# Nanobody mutations against the RimM PRC barrel domain

The target was the PRC barrel domain of ribosome maturation factor RimM from Geotalea uraniireducens.

Target sequence: EDEYYWCDLLGLQVVTEEGESLGELVDIIVTGSNDVYVVQGSGREILIPALADVVLDVDSDAKRMTVSLPEGL

Starting nanobody, numbered sequentially along the chain: EVQLVESGGGVVQPGGSLRLSCAASGFIFDRYIMSWVRQAPGKGPEWVSSIDGLVNLPLYADSVKGRFTISRDNSKNTLYLQMNSLRPEDTALYYCARDPRGYFDRSGLGYYDHSSQGTLVTVSS

This is the structural model for those sequences.
Amino acid sequence: EDEYYWCDLLGLQVVTEEGESLGELVDIIVTGSNDVYVVQGSGREILIPALADVVLDVDSDAKRMTVSLPEGL
Amino acid sequence: EVQLVESGGGVVQPGGSLRLSCAASGFIFDRYIMSWVRQAPGKGPEWVSSIDGLVNLPLYADSVKGRFTISRDNSKNTLYLQMNSLRPEDTALYYCARDPRGYFDRSGLGYYDHSSQGTLVTVSS
């Protein structure tokens, strides 16, 4: 399932697969393709594209979104 | 081997326009955030603009917002910067850069693992 209402998404706690907390979903940027979730953590603001390979799970009861961030180093 | 080759620099009068191009090879282009960075004479590098490869979301420094447009053509492995309404303070060496991350962190804009050599843009009357 790849579609959610905005009111169901704002306020979710966003974590990585490894359990790192990225922060709270505070805004959604609408693009010409996929939306972008704005996640505000302590001292950072991460923009997460709403793609199936990136947003792995949304648990509305737990108020949690799990994401896979592409890693480069 | 990662290669980034830029072109399109030159001399223009204030109010003029230039379009920069950056040809990329040696990596999967659409997996990476691509950026333009500039360095004015005697100053440190300044992040100008970035665009992600997944949803093509552009971000701009406040100093260029509304005047510059970043774009990319993933089928041609090419990054562009359209620079309009140029000002003397835009004079700098412009280079493209690859961010090794696939997502934006607005608190950490400007991180790169590869960059081009740069093309000079001079805005002078």

All structures and outcomes described here were computed with a structural model and remain unverified by experiment.

## P100Q+D105K

This variant put glutamine in place of Pro100 and reversed the charge of Asp105, both in the binder's CDR3 loop. The starting design could not be placed reliably on the target, so neither residue had known partners. The pair was predicted to bind worse. Its placement was also uncertain, leaving no contacts to explain the result.

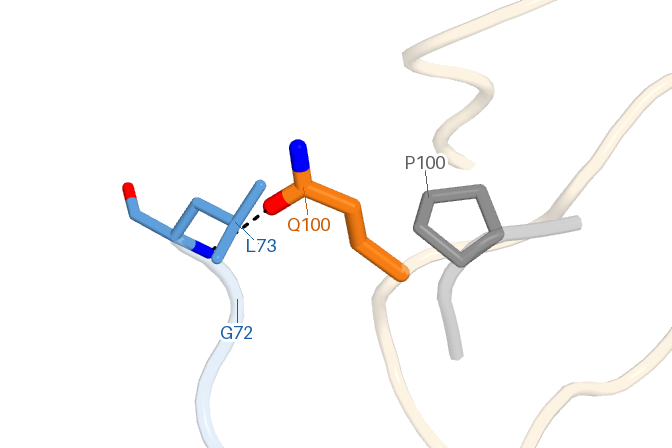
P100Q is shown near target Gly72 and Leu73, with the old side chain gray, the new one orange and target residues blue. Only one of the repeated predictions is pictured each time, with dashes for its possible hydrogen bonds; the description keeps to bonds found in a majority of the models.

## L57W+Y103R

Again from the starting design, with its contacts unknown, Leu57 in CDR2 became a bulky tryptophan and Tyr103 in CDR3 a charged arginine. Predicted affinity fell. No dependable binding mode emerged, and the effects of size and charge could not be separated.

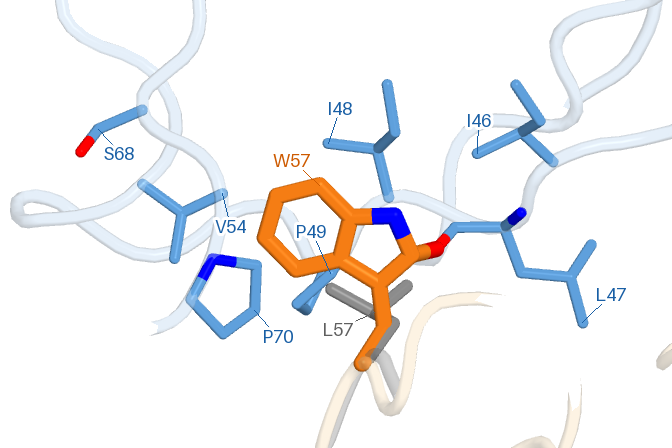
L57W is shown near target Ile46, Leu47 and Pro49, with the old binder laid onto the new pose.

## D52M

Binder Asp52, in CDR2 and likewise without assignable contacts, was changed to methionine. The variant was predicted to bind better and became the running best. The complex now had a defined arrangement, with Met52 resting against target Val36, Leu47 and Pro49. These form a nonpolar patch, which probably suited a flexible hydrophobic side chain better than a carboxylate that would have to shed water without gaining a partner.

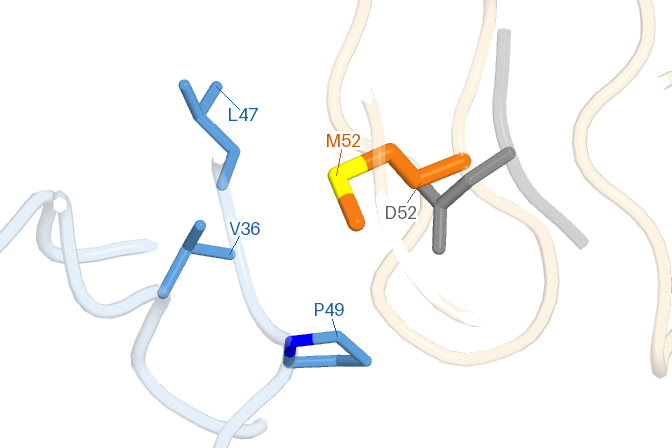
D52M is shown with target Val36, Leu47 and Pro49.

## G102L+L109A

In CDR3, Gly102 became leucine and Leu109 became alanine. The glycine had only grazed target Pro49 and Pro70, while Leu109 had no persistent contact. The pair was computed to be favorable and joined D52M in the running best. Binder Leu102 lay against target Pro70, whereas Ala109 still had no stable partner. Added hydrophobic contact at 102 was a plausible reason, although neither mutation was tested alone.

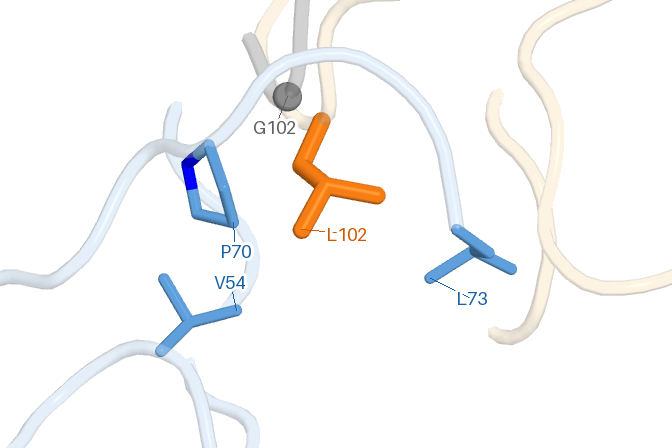
G102L is shown with target Val54, Pro70 and Leu73.

## L102F+D105F

Phenylalanine replaced both binder Leu102, which touched target Pro70, and binder Asp105, which formed a salt bridge with target Arg44 and leaned on Ile46. Predicted affinity fell sharply. The binder could no longer be positioned reliably. Loss of the charge pair, crowding by the rigid rings, or both may have been responsible.

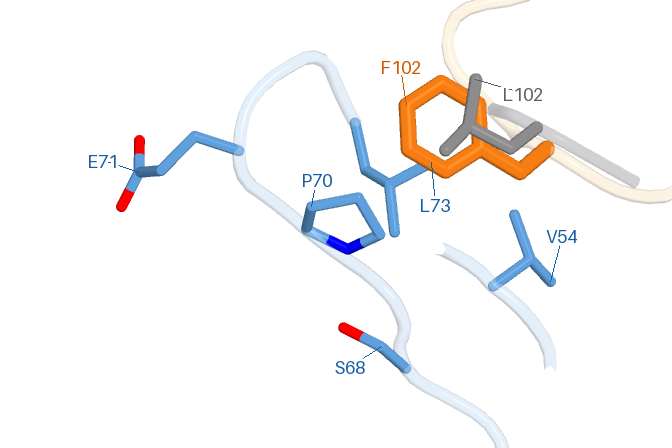
L102F is shown with target Val54, Pro70 and Leu73.

## V55K+P100H

Val55 in CDR2, which sat against target Asn34 and Val36, became lysine. Binder Pro100, in faint contact with target Pro70, Glu71 and Gly72, became histidine. The calculation strongly disfavored the pair and gave no trustworthy arrangement. A charge beside target Val36 might have been costly, as might losing proline's restraint on CDR3, but neither idea could be checked.

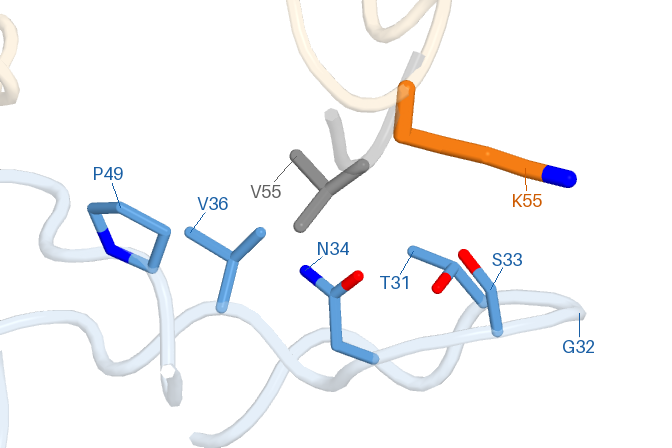
V55K is shown with target Thr31, Asn34 and Val36.

## M52L+F104I

Binder Met52, then touching target Leu47 and Pro49, was changed to leucine. Phe104 in CDR3, whose backbone hydrogen-bonded to that of target Leu47, was changed to isoleucine. This variant was predicted to bind far worse, and its placement became uncertain. Both replacements were hydrophobic but branched, suggesting that shape mattered at one or both sites.

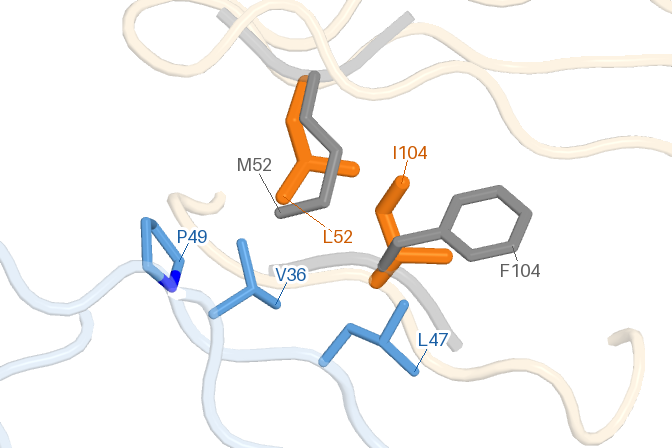
M52L+F104I is shown with target Val36, Leu47 and Pro49.

## Y103F+D105Y

Binder Tyr103, lying on target Ile46, Ile48 and Leu69, lost its hydroxyl, while binder Asp105, the partner of target Arg44, became tyrosine. The mutations were expected to reduce affinity. Phe103 contacted target Ile46, Leu69 and Leu73, and Tyr105 rested on target Arg44 and Ile46 without a salt bridge. Binder Ser107 also lost its hydrogen bond to the backbone of target Glu45. The new packing apparently did not repay the lost polar interactions.

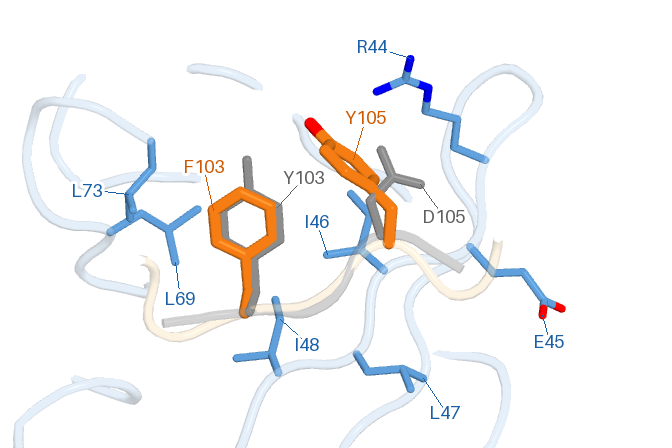
Y103F+D105Y is shown with target Arg44, Ile46, Leu69 and Leu73.

## V55N

Binder Val55, next to target Asn34 and Val36, was exchanged for polar asparagine. Predicted affinity was essentially unchanged, and the running best kept valine. Asn55 touched target Thr31 and Asn34, while binder Met52 shifted from target Leu47 and Pro49 to Val36. CDR2 seemed to trade one set of contacts for another of similar value.

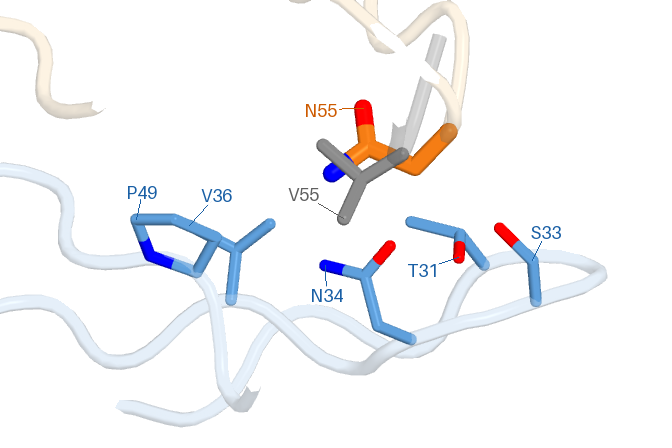
V55N is shown with target Thr31, Asn34 and Val36.

## R31K

Arg31 in CDR1 formed a salt bridge with target Asp53 and was replaced by lysine, which retains the positive charge. Predicted affinity rose, and R31K was carried into the running best. Lys31 gave up the bridge and merely brushed target Leu73. However, that same leucine gained a backbone hydrogen bond with binder Pro100 and a contact with binder Leu102. The benefit was probably indirect, with the target's C-terminal end settling against CDR3.

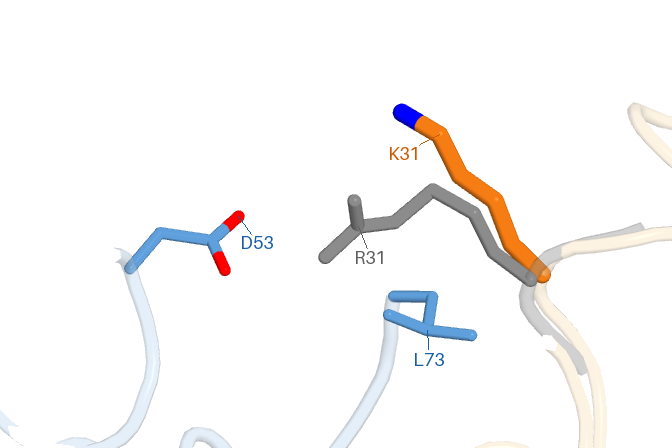
R31K is shown with target Asp53 and Leu73.

## Y103D

Aspartate replaced binder Tyr103, which at this stage covered target Ile46 and Leu69. The mutation was computed to be highly unfavorable. Asp103 still reached both residues, but the hydrogen bond between binder Pro100 and target Leu73 disappeared. A small charged group was probably a poor substitute for an aromatic ring on these aliphatic side chains: keeping the same neighbors does not mean keeping the same interaction.

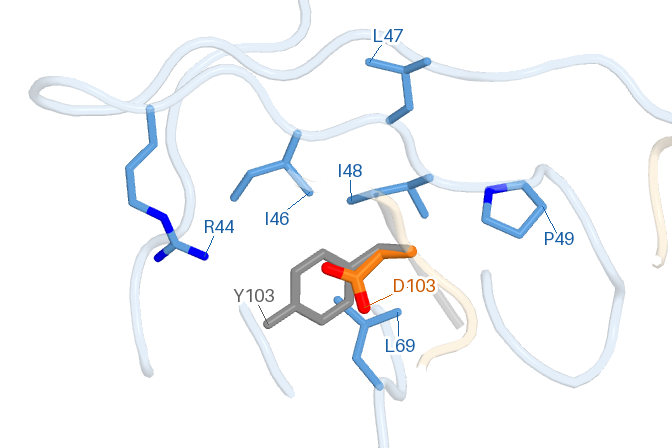
Y103D is shown with target Ile46, Ile48 and Leu69.

## M52D

Binder Met52, seated on target Leu47 and Pro49, was returned to its original aspartate. Predicted affinity dropped steeply, and the complex again lacked a well-defined arrangement. This mirrored D52M and supported the inference that the nonpolar patch accommodated methionine much more readily than a negative charge.

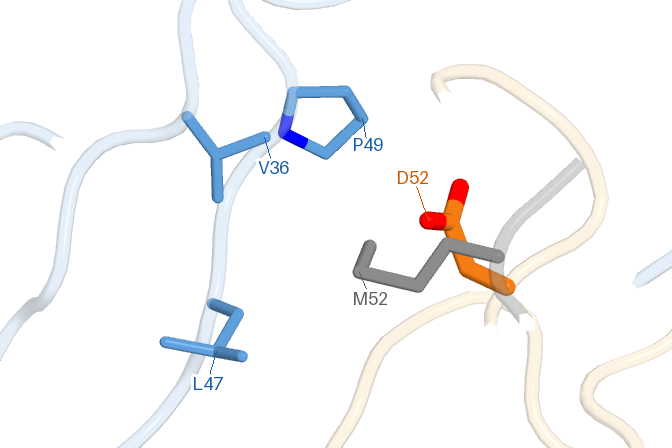
M52D is shown with target Val36, Leu47 and Pro49.

## Y32D+F104L

Tyr32 in CDR1, which touched target Leu73, became aspartate, and binder Phe104, bonded through its backbone to target Leu47, became leucine. The pair was expected to reduce affinity greatly. Leu104 kept the backbone bond, but Asp32 had no lasting contact, and target Leu73 also lost its interactions with binder Pro100 and Leu102. Disruption around that leucine was a likely cause, though a role for the Phe104 ring could not be excluded.

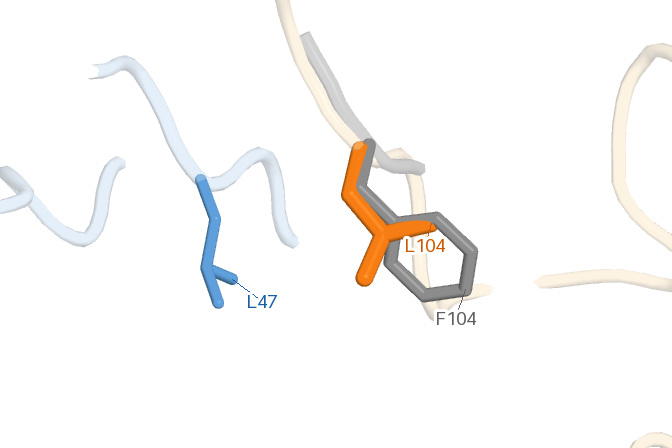
F104L is shown with target Leu47.

## L102Y

Binder Leu102, in contact with target Pro70 and Leu73, was enlarged to tyrosine. The variant was predicted to bind worse. Tyr102 kept target Pro70 and reached Val54, but left Leu73, as did binder Tyr32. The binder also lost the Pro100 hydrogen bond and the Asp105 salt bridge. The larger ring may have shifted CDR3 enough to disturb its neighbors.

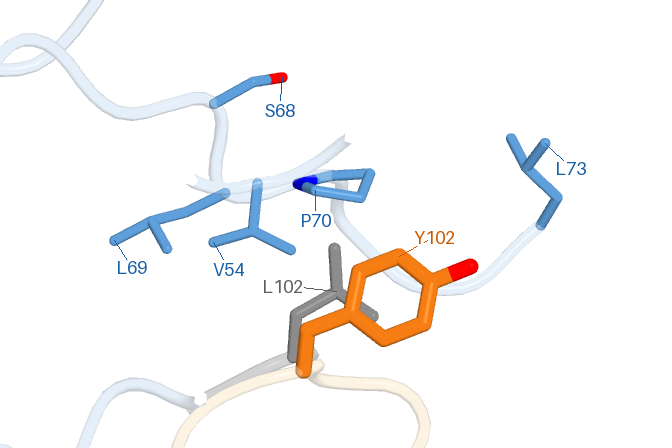
L102Y is shown with target Val54, Pro70 and Leu73.

## D105N

Binder Asp105, paired with target Arg44, became asparagine, which has nearly the same shape but no charge. The calculation strongly disfavored this mutation. Asn105 only skimmed target Arg44 and Glu45, and binder Tyr32 and Pro100 lost their interactions with target Leu73. Because size hardly changed, this was the clearest indication that the negative charge at 105 mattered.

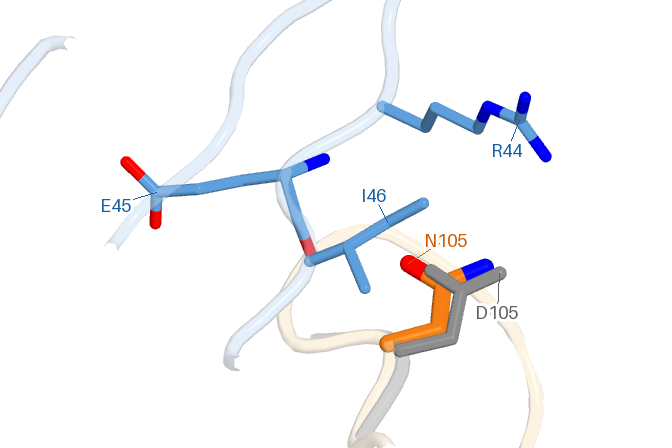
D105N is shown with target Arg44, Glu45 and Ile46.

## I28T+L54G

Ile28 in CDR1, which had no consistent partner, became threonine, and Leu54 in CDR2, which met target Leu51, became glycine. The variant was predicted to bind much worse. Thr28 remained unengaged, while Gly54 left target Leu51 and came only lightly against Ser33 and Asn34. Removing a leucine pairing and loosening CDR2 offered a reasonable explanation, but an indirect effect of I28T remained possible.

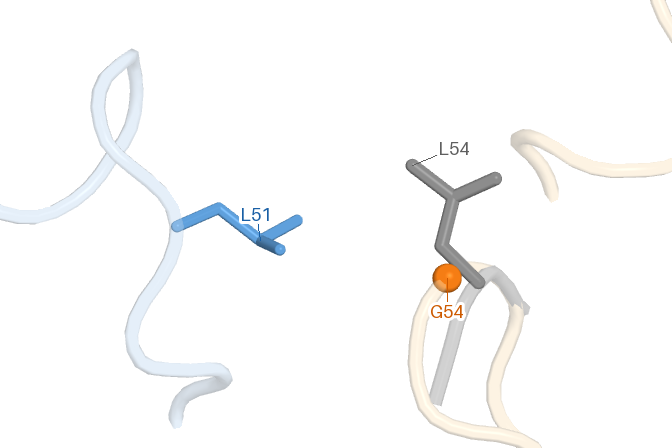
L54G is shown with target Leu51.

## K31R+L102G

Two binder positions reverted to their starting residues: Lys31, which brushed target Leu73, and Leu102, which lay on target Pro70 and Leu73. Predicted affinity fell a long way. Arg31 regained its salt bridge with target Asp53 and contacted Gly72 and Leu73, but Gly102 made only glancing contacts and binder Pro100 lost its hydrogen bond. The restored bridge evidently could not offset the changes around CDR3, in line with the earlier results at both positions.

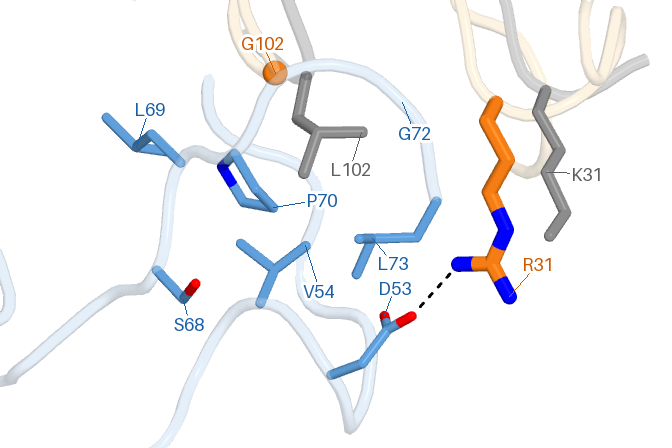
K31R+L102G is shown with target Asp53, Pro70, Gly72 and Leu73.

## V55N+P100I

Binder Val55, beside target Asn34 and Val36, became asparagine, and binder Pro100, hydrogen-bonded to the backbone of target Leu73, became isoleucine. The combination was computed to be unfavorable. Asn55 again met target Thr31 and Asn34, Ile100 bonded to the backbone of target Gly72 instead, and binder Leu102 lost target Leu73. Since V55N alone had been neutral, P100I was the likelier cause, perhaps through a less rigid loop, although that earlier test preceded R31K.

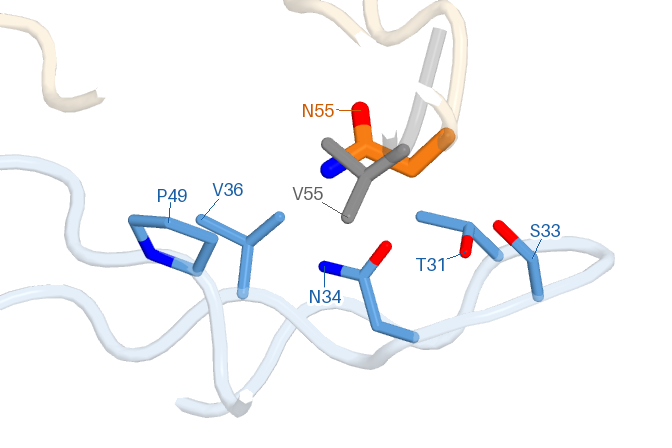
V55N is shown with target Thr31, Ser33, Asn34 and Val36.

## K31Y

Tyrosine replaced binder Lys31, whose only contact was a light one with target Leu73. The mutation was disfavored by the calculation. Tyr31 just reached target Asp53, and binder Pro100 still touched target Leu73 but no longer hydrogen-bonded to it. Binder Leu102 lost that leucine too. Like arginine, tyrosine may have interfered with the arrangement that lysine allowed.

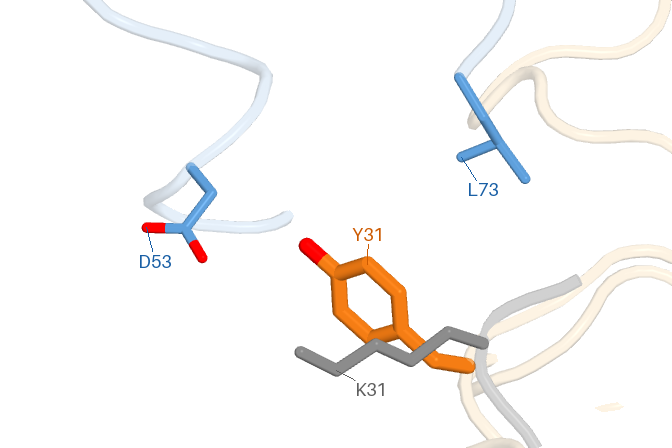
K31Y is shown with target Asp53 and Leu73.

## R31K+D52M+G102L+L109A

The best design overall carried these four mutations. It was predicted to bind far better than the starting nanobody, with moderate confidence in the modelled interface.

Final sequence: EVQLVESGGGVVQPGGSLRLSCAASGFIFDKYIMSWVRQAPGKGPEWVSSIMGLVNLPLYADSVKGRFTISRDNSKNTLYLQMNSLRPEDTALYYCARDPRLYFDRSGAGYYDHSSQGTLVTVSS

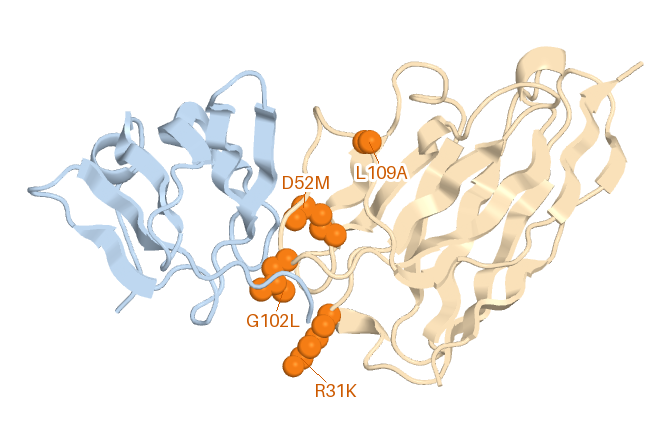
The whole final complex is shown with the target pale blue, the binder pale orange and the side chains that differ from the start as orange spheres.

## What this target wants from a binder

The predictions favored hydrophobic coverage by CDR2, above all methionine at 52 against target Leu47 and Pro49. Binder Leu54, Val55, Leu57 and nearby Leu59 extended that surface over target Ile29, Val36, Leu47 and Leu51. Position 55 also tolerated asparagine.

In CDR3, they favored an aromatic residue at 103 over target Ile46 and Leu69, and a negative charge at 105 facing target Arg44. Binder Phe104 and Arg106 made backbone hydrogen bonds along the target strand at Leu47 and Glu45, respectively. Target Glu45 also formed a salt bridge with binder Arg106 and, through its backbone, a hydrogen bond with binder Ser107.

Around target Pro70 and Leu73, the preferred binder combination was leucine at 102, proline at 100 and tyrosine at 32, with lysine at 31 apparently allowing them to engage. The evidence for positions 32, 54, 100 and 104 came only from contacts and paired mutations, so their preferences were less certain.

The predictions argued against aspartate at 52 or 103, loss of the charge at 105, glycine or an aromatic ring at 102, and tyrosine or arginine at 31, even though arginine offered an extra salt bridge.